User: The target is a CAP domain-containing protein from Sporomusa: MNKDRADNGLTALKSNVQLTKLAEDYAQDMIKRGYFSHYNPEGLSPFQRMNNAGITYKTAGENLAINTSVAAAEKAFMNSSGHRANILNSTYTDVGVGVVRSPGGSVYVVQEFISK

The starting antibody Fv, numbered sequentially along each chain, is: VH: EVQLQESGPSLVKPSQTLSLTCSVTGDSIAREVSSWIRKFPGNKLEYMGYISFSGITNYHPSLKSRISITRDTSKNQHYLQLSSVTTEDTATYYCANLIRPYWGEGTLVTVSA VL: DIVLTQSPATLSVTPGDSVSLSCRASQSEFLVIHWYQQKSHESPRLLIKYTDELVSGIPSRFSGSGSGTDFTLSINSVETEDFGMYFCQQNSYLPYTFGGGTKLEIK

Predicted starting complex, target first:
Amino acid sequence: MNKDRADNGLTALKSNVQLTKLAEDYAQDMIKRGYFSHYNPEGLSPFQRMNNAGITYKTAGENLAINTSVAAAEKAFMNSSGHRANILNSTYTDVGVGVVRSPGGSVYVVQEFISK
Amino acid sequence: EVQLQESGPSLVKPSQTLSLTCSVTGDSIAREVSSWIRKFPGNKLEYMGYISFSGITNYHPSLKSRISITRDTSKNQHYLQLSSVTTEDTATYYCANLIRPYWGEGTLVTVSA
Amino acid sequence: DIVLTQSPATLSVTPGDSVSLSCRASQSEFLVIHWYQQKSHESPRLLIKYTDELVSGIPSRFSGSGSGTDFTLSINSVETEDFGMYFCQQNSYLPYTFGGGTKLEIK
């Protein structure tokens, strides 16, 4: 992620502990409750989940992927225009990454981005 | 290779319960999400619901009062029950995993007096 | 529920033509679209995921694009094997929904 940003002339994102926990908790919930979506079964958006966790921000974004490995997920993100746009967004300052393997062996990757 | 096969009656009378079985080989439903989708005459697809590997279900709100998805991990099967059927429930029913994805072959169920 | 409206309902073309199939969504926030093909008597086949990511093994004549509420599946130089039904699908909101479909048929 930060290597891709550096290659595009962007500053590195700061690893954020609150965003990382949010991302890991969301990946675990998607696996446990069997969904893959930006909105949980209660209908909460990434913004609402960040707000409920007490995370403040000016702007925010989220990437989701299921893949065989973290490296495969990152490659897929960079090959998708919408996901790449979040990774390369010059206004974001902080990131949290959640990586959880499902019982079936798939890797769920959640990336949470904010600008402060 | 993962294979999914739907089975059950092809004809059901109105007001009865439609019951279908999905038999899975080549993967374990104890580790995967199991879903049901149907295709109506006229080629409209409808997501019906799923059961997670941990046994948690989600149902389409329009079906919530009539649908039940259950499973037997020892038989590697999951099941659809749709109660109080009408002719509007006539469709081809698929079991699937929408995450991987993989789909069953589908089975036509006709609801007719 | 997110409504996906596909147009046209039927698209008649000659092999070799290039075509675009439309999918319009009722909401735009965090929405990505997956595209499926379904031929007669077959199960749905995933072509495009996350709006523009071509699935491994799918011919490069297929491509996806779009953002907001407007999404497109493009087929460059339609082949005879491409005739059938095409569905857009979203899993950004529960319940998951499919578009009404576009039938691609020979002119």

All structures and binding effects here come from computation, not measurement.

Would adopting H:F53Y with L:Y93K improve our hit?

Advisor: Yes, a predicted improvement, and this becomes the template. In CDR-H2, H:Y53 keeps the phenylalanine's contacts with target I31 and P103 and adds K32. In CDR-L3, L:K93 still rests against target Y39 but loses the tyrosine's hydrogen bonds to S37 and Y39. Neither edit can be credited alone.

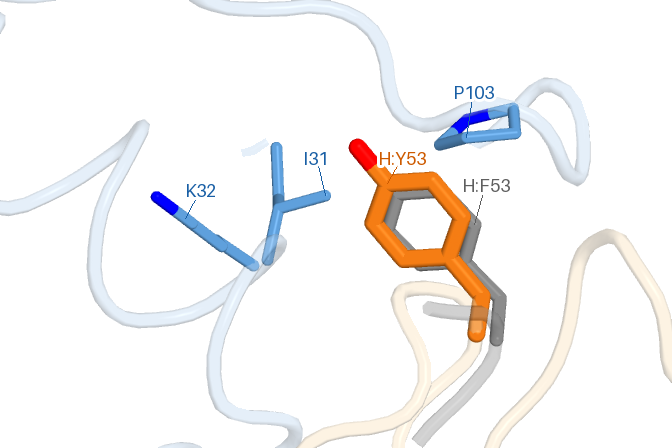
H:F53Y beside target I31, K32 and P103, with the old side chain gray, the new one orange and target residues blue. Each close-up shows one of several predicted models, with close polar atoms joined by dashes; a bond that most other predictions lack is treated as absent in the text.

User: Up, down or flat: binding after H:S52G and L:L94F?

Advisor: Sharply down, as predicted, with no reliable pose. H:S52 had hydrogen-bonded to the target's K32 backbone and touched R33, while L:L94 lay against P41. Glycine may loosen CDR-H2, or phenylalanine may crowd P41.

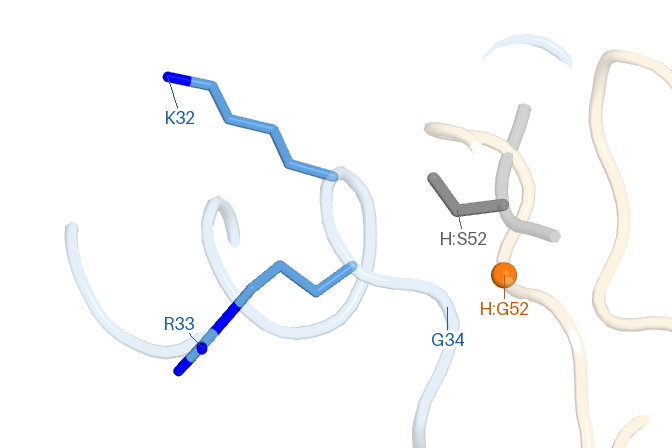
H:S52G near target K32, R33 and G34.

User: Is it true that L:F30E, L:Y50W and L:Y96L would leave binding unaffected?

Advisor: No, predicted binding drops steeply, and the pose is uncertain. L:F30 in CDR-L1 had nestled among target H38, Y39, S45, P46 and F47, a largely nonpolar patch that probably disfavors glutamate. L:Y50 had met F36 and L:Y96 had grazed G34 and Y35, so those edits may also matter.

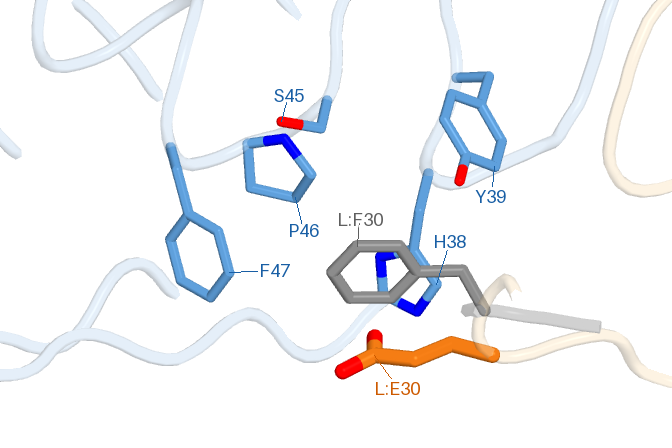
L:F30E, overlaid on the earlier pose, with target H38, Y39, P46 and F47.

User: Would H:R31L, H:I99L and L:E53D improve on the template?

Advisor: Yes, the prediction improves, and all three carry forward. H:L31 in CDR-H1 keeps contact with target P103 and forms a backbone hydrogen bond with G104. Position H:99 in CDR-H3 shifts from Y35 to I66, and L:D53 brushes A76 and N79, where glutamate had no lasting contact. Leucines plausibly suit the nonpolar P103 and I66.

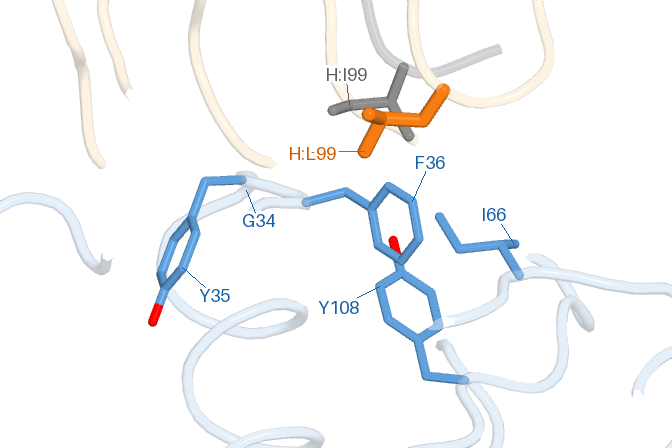
H:I99L among target Y35, F36 and I66.

User: Up, down or flat after H:L31T and H:Y53W?

Advisor: Down, in the prediction. H:W53 keeps target I31 and P103 and adds a hydrogen bond to the I31 backbone. H:T31 touches P103 and G104 but loses leucine's backbone bond to G104, which may outweigh that gain.

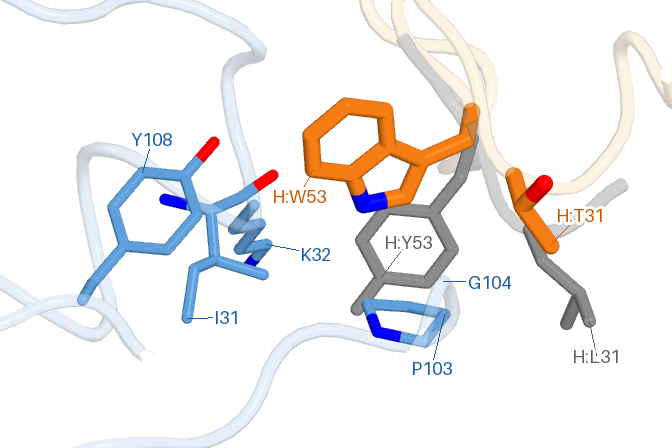
H:Y53W and H:L31T by target I31, P103 and G104.

User: Would H:V33T and H:I56V leave binding unchanged?

Advisor: No, binding is predicted to rise, giving a new template. H:T33 sits against target G34 as valine did, while the shorter H:V56 keeps R33 and releases K32. These contacts do not explain the gain.

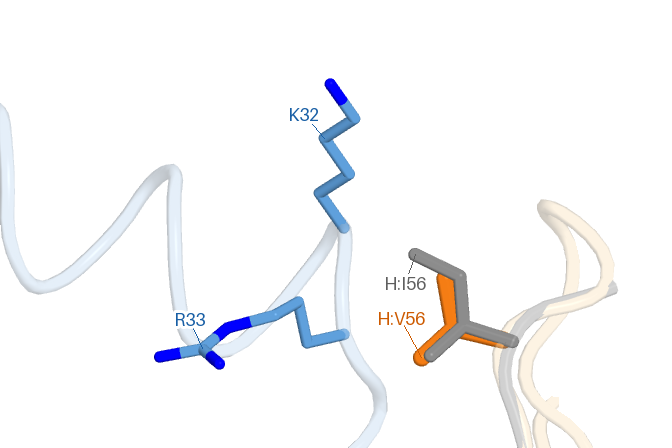
H:I56V beside target K32 and R33.

User: Would switching to H:L31V, H:V56P and L:D52V be an improvement?

Advisor: No, a major predicted setback, without a dependable pose. L:D52 in CDR-L2 had hydrogen-bonded to target S80 and S81, which valine's side chain cannot do. Shortening H:L31 at P103 or putting proline in place of H:V56 at R33 could also contribute.

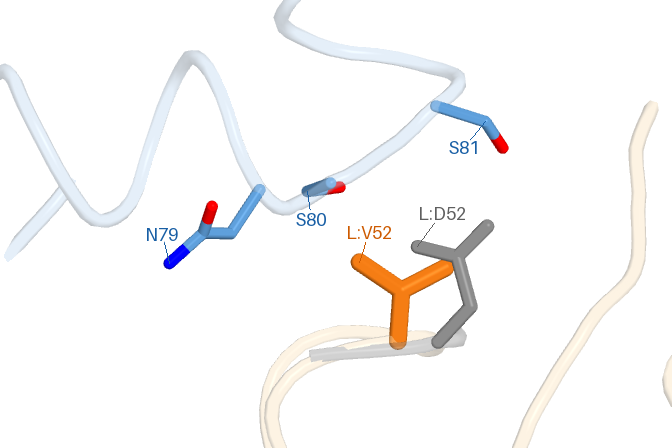
L:D52V, superimposed on the earlier pose, with target N79, S80 and S81.

User: Which way does binding go with H:S52A, H:N58F and L:D53E?

Advisor: The prediction is flat, so the template stays. H:A52 loses serine's hydrogen bond to the target's K32 backbone but keeps R33. Neither residue at H:58 makes steady contact, and L:E53 settles against A76, which aspartate only grazed. The serine hydroxyl appears dispensable.

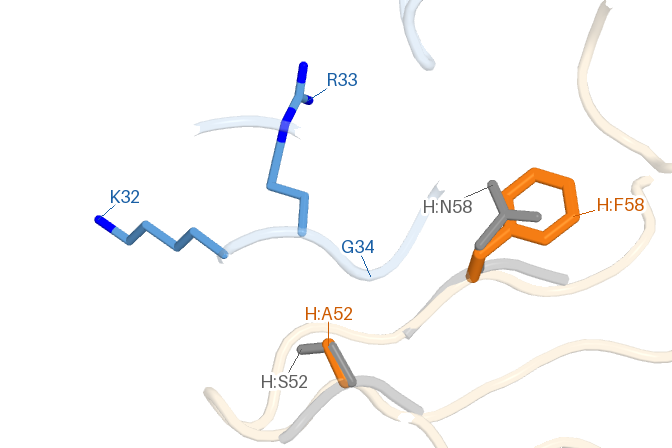
H:S52A and H:N58F near target K32, R33 and G34.

User: Is binding indifferent to H:T33V with L:Y96D?

Advisor: No, it is predicted to fall sharply. H:V33 still touches target G34, but L:D96 loses tyrosine's hydrogen bond to the F36 backbone, and L:N91 loses its bond there too. Earlier templates tolerated H:V33, so the short, charged aspartate is the likelier cause.

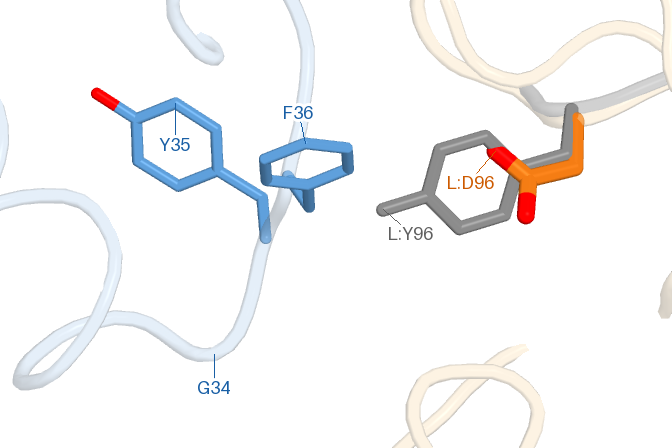
L:Y96D beside target G34, Y35 and F36.

User: Would H:Y50F, L:E29M and L:S92G give us a better hit?

Advisor: No, the predicted change is lateral. H:F50 keeps target G34 and Y35 but lets go of R33, including the hydrogen bond to its backbone. L:M29 meets F47 as glutamate did. L:G92 preserves the bonds to H38 and Y39, which run backbone to backbone and need no side chain.

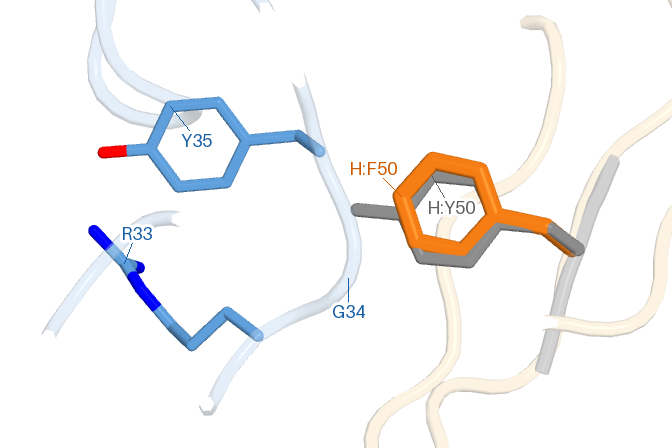
H:Y50F near target R33, G34 and Y35.

User: Up, down or flat with H:R100P and L:Q27L?

Advisor: Far down, by prediction. H:R100 had hydrogen-bonded to the target's G104 backbone. Proline cannot donate that bond and may reshape CDR-H3, and H:L31 also loses its bond to G104. L:27 only skims Y39 either way, so suspicion falls on the proline.

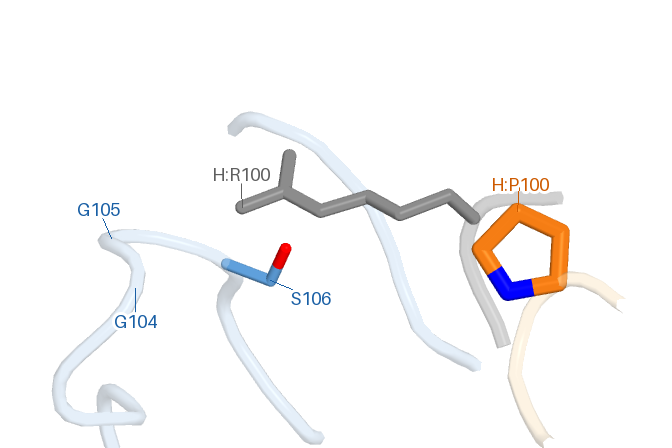
H:R100P by target G104, G105 and S106.

User: Is it true that H:E32T, L:D53A and L:S92V would make no difference?

Advisor: No, predicted binding drops. H:T32 loses glutamate's faint touch on target G104, and L:A53 stays peripheral. L:V92 keeps the backbone bonds to H38 and Y39 and adds packing against Y39. The cost may be indirect, since H:R100 loses its G104 bond and H:T33 leaves G34.

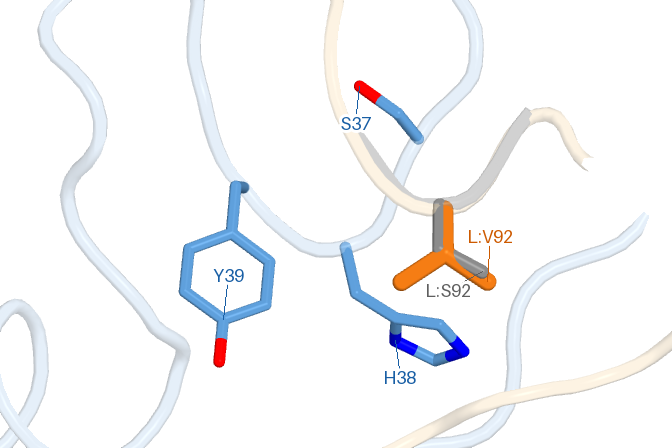
L:S92V beside target S37, H38 and Y39.

User: Should H:S54D, L:F30Y and L:D52E replace the template?

Advisor: No, they bring a large predicted setback. H:D54 loses serine's hydrogen bond to the target's K32 backbone. L:Y30 keeps H38, P46 and F47 but loses Y39, and L:E52 still bonds to S81 but no longer to S80. Each modest change gives something up, and their shares cannot be separated.

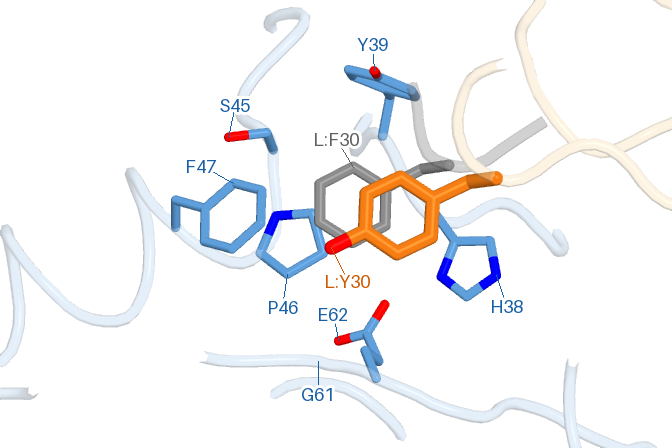
L:F30Y among target H38, Y39, P46 and F47.

User: Up, down or flat for H:Y50Q, H:Y53N and H:L99I?

Advisor: Steeply down, in the model. H:Q50 trades tyrosine's contacts across target R33, G34 and Y35 for a hydrogen bond to the G34 backbone. H:N53 only grazes I31, K32 and P103, and H:I99 loosens from I66. Lost packing across the heavy chain is a plausible cause.

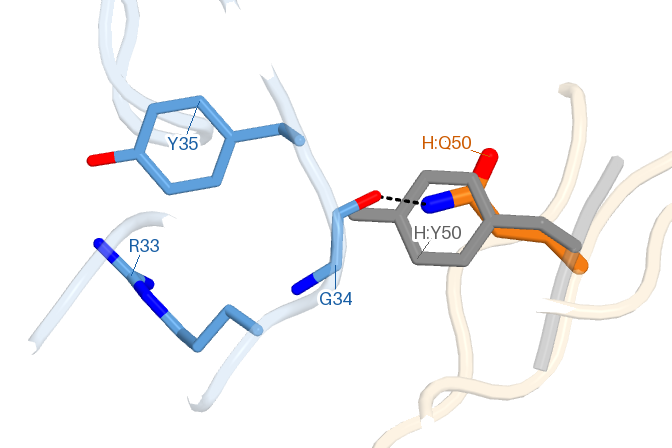
H:Y50Q near target R33, G34 and Y35.

User: Would binding be unaffected by H:Y53N with L:L94D?

Advisor: No, predicted binding plunges, and no convincing pose emerges. The ring of H:Y53 had covered target I31, K32 and P103, and L:L94 had met P41. Smaller polar side chains probably suit these nonpolar contacts poorly.

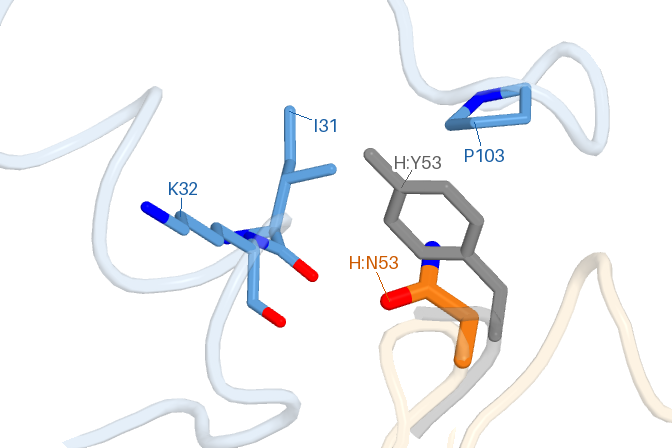
H:Y53N by target I31, K32 and P103.

User: Would H:L31T, H:Y53S and L:V32L improve our hit?

Advisor: No, a predicted setback. H:T31 again lacks the backbone bond to target G104, H:S53 scarcely reaches I31 and P103, and L:L32 loses valine's slight contact with H38. This fits a preference for leucine and a ring around P103, though no edit is isolated.

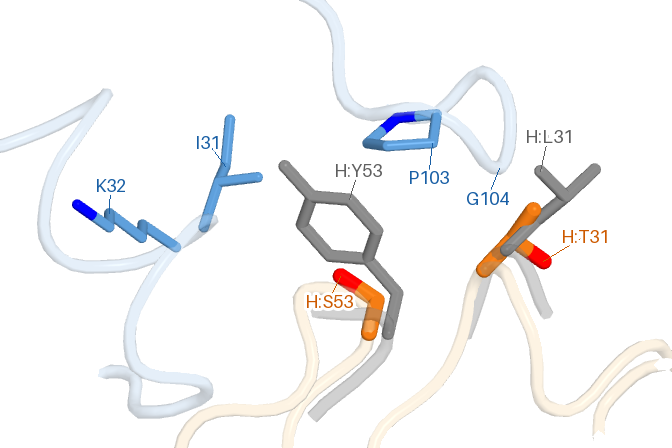
H:L31T and H:Y53S near target I31, P103 and G104.

User: Up, down or flat after H:Y50V and L:F30L?

Advisor: Flat, as predicted, and the template stays. L:L30 reproduces phenylalanine's contacts with target H38, Y39, P46 and F47, suggesting that nonpolar bulk matters more than aromaticity there. H:V50 gives up tyrosine's R33 hydrogen bond and only brushes R33 and G34, so that ring seems optional.

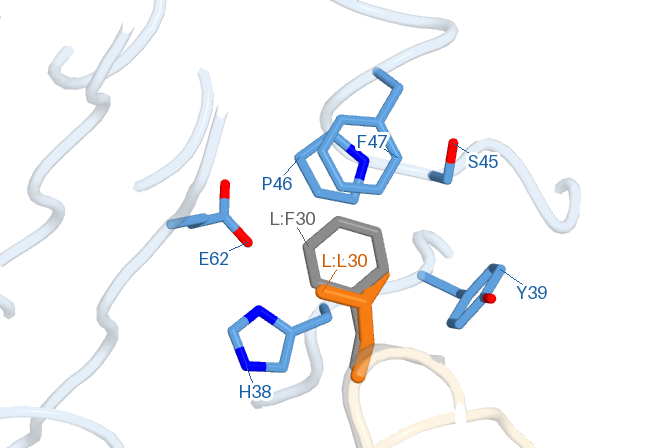
L:F30L among target H38, Y39, P46 and F47.

User: Is it true that H:S52A, H:S54T and L:V32E would leave binding as it is?

Advisor: No, predicted binding rises, and all three edits are kept. L:E32 lies against target H38, which valine barely reached, and hydrogen-bonds to H83; a carboxylate is a natural partner for histidines. H:T54 keeps serine's bond to the K32 backbone and adds packing there. H:A52 loses its K32 bond but retains R33. Since it appeared in a neutral trial earlier, the other two edits are likelier sources of the gain.

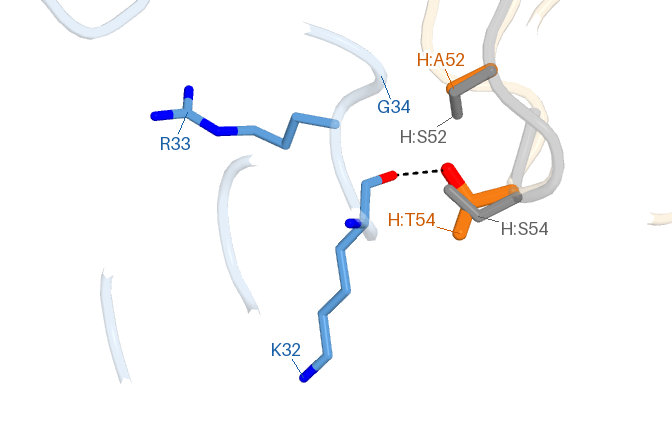
H:S52A and H:S54T beside target K32, R33 and G34.

User: Which design is best overall, and what does this target want?

Advisor: That latest template is predicted to be far better than the start, with a confidently modelled interface. Its edits are H:R31L, H:V33T, H:S52A, H:F53Y, H:S54T, H:I56V, H:I99L, L:V32E, L:E53D and L:Y93K.

Its sequence is: VH: EVQLQESGPSLVKPSQTLSLTCSVTGDSIALETSSWIRKFPGNKLEYMGYIAYTGVTNYHPSLKSRISITRDTSKNQHYLQLSSVTTEDTATYYCANLLRPYWGEGTLVTVSA VL: DIVLTQSPATLSVTPGDSVSLSCRASQSEFLEIHWYQQKSHESPRLLIKYTDDLVSGIPSRFSGSGSGTDFTLSINSVETEDFGMYFCQQNSKLPYTFGGGTKLEIK

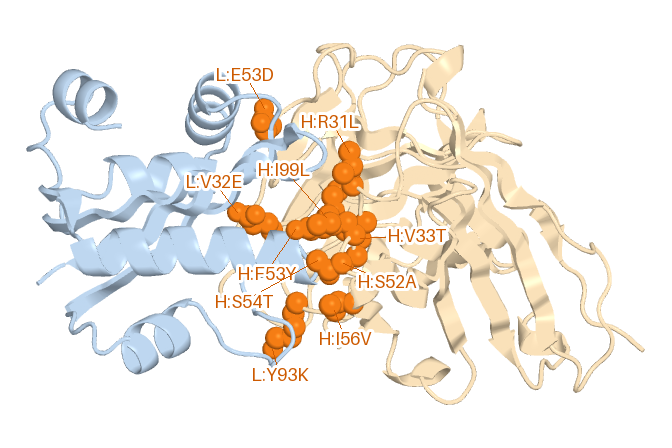
The final complex, with the target pale blue, the binder pale orange and side chains that differ from the start as orange spheres.

Because every trial combines edits, single-position preferences are inferences. On the heavy chain, the predictions favor H:L31 and H:Y53 around target P103 and I31, H:L99 against I66, and H:R100 bonding to the G104 backbone. Along target K32 to G34, they favor compact residues: H:T33, alanine or serine at H:52, H:V56, and a hydroxyl at H:54.

On the light chain, they favor phenylalanine or leucine at L:30 against target H38, Y39, P46 and F47, with L:L94 on P41. The polar anchors are L:E32 at H83, L:D52 at S80 and S81, L:Y96 and L:N91 at the F36 backbone, and the L:92 backbone at H38 and Y39.

H:50 accepts phenylalanine or valine, and L:29 accepts methionine. The predictions argue against small polar residues at H:53, polar or charged groups at L:30, proline at H:56 or H:100, and replacing H:L31, L:D52, L:L94 or L:Y96.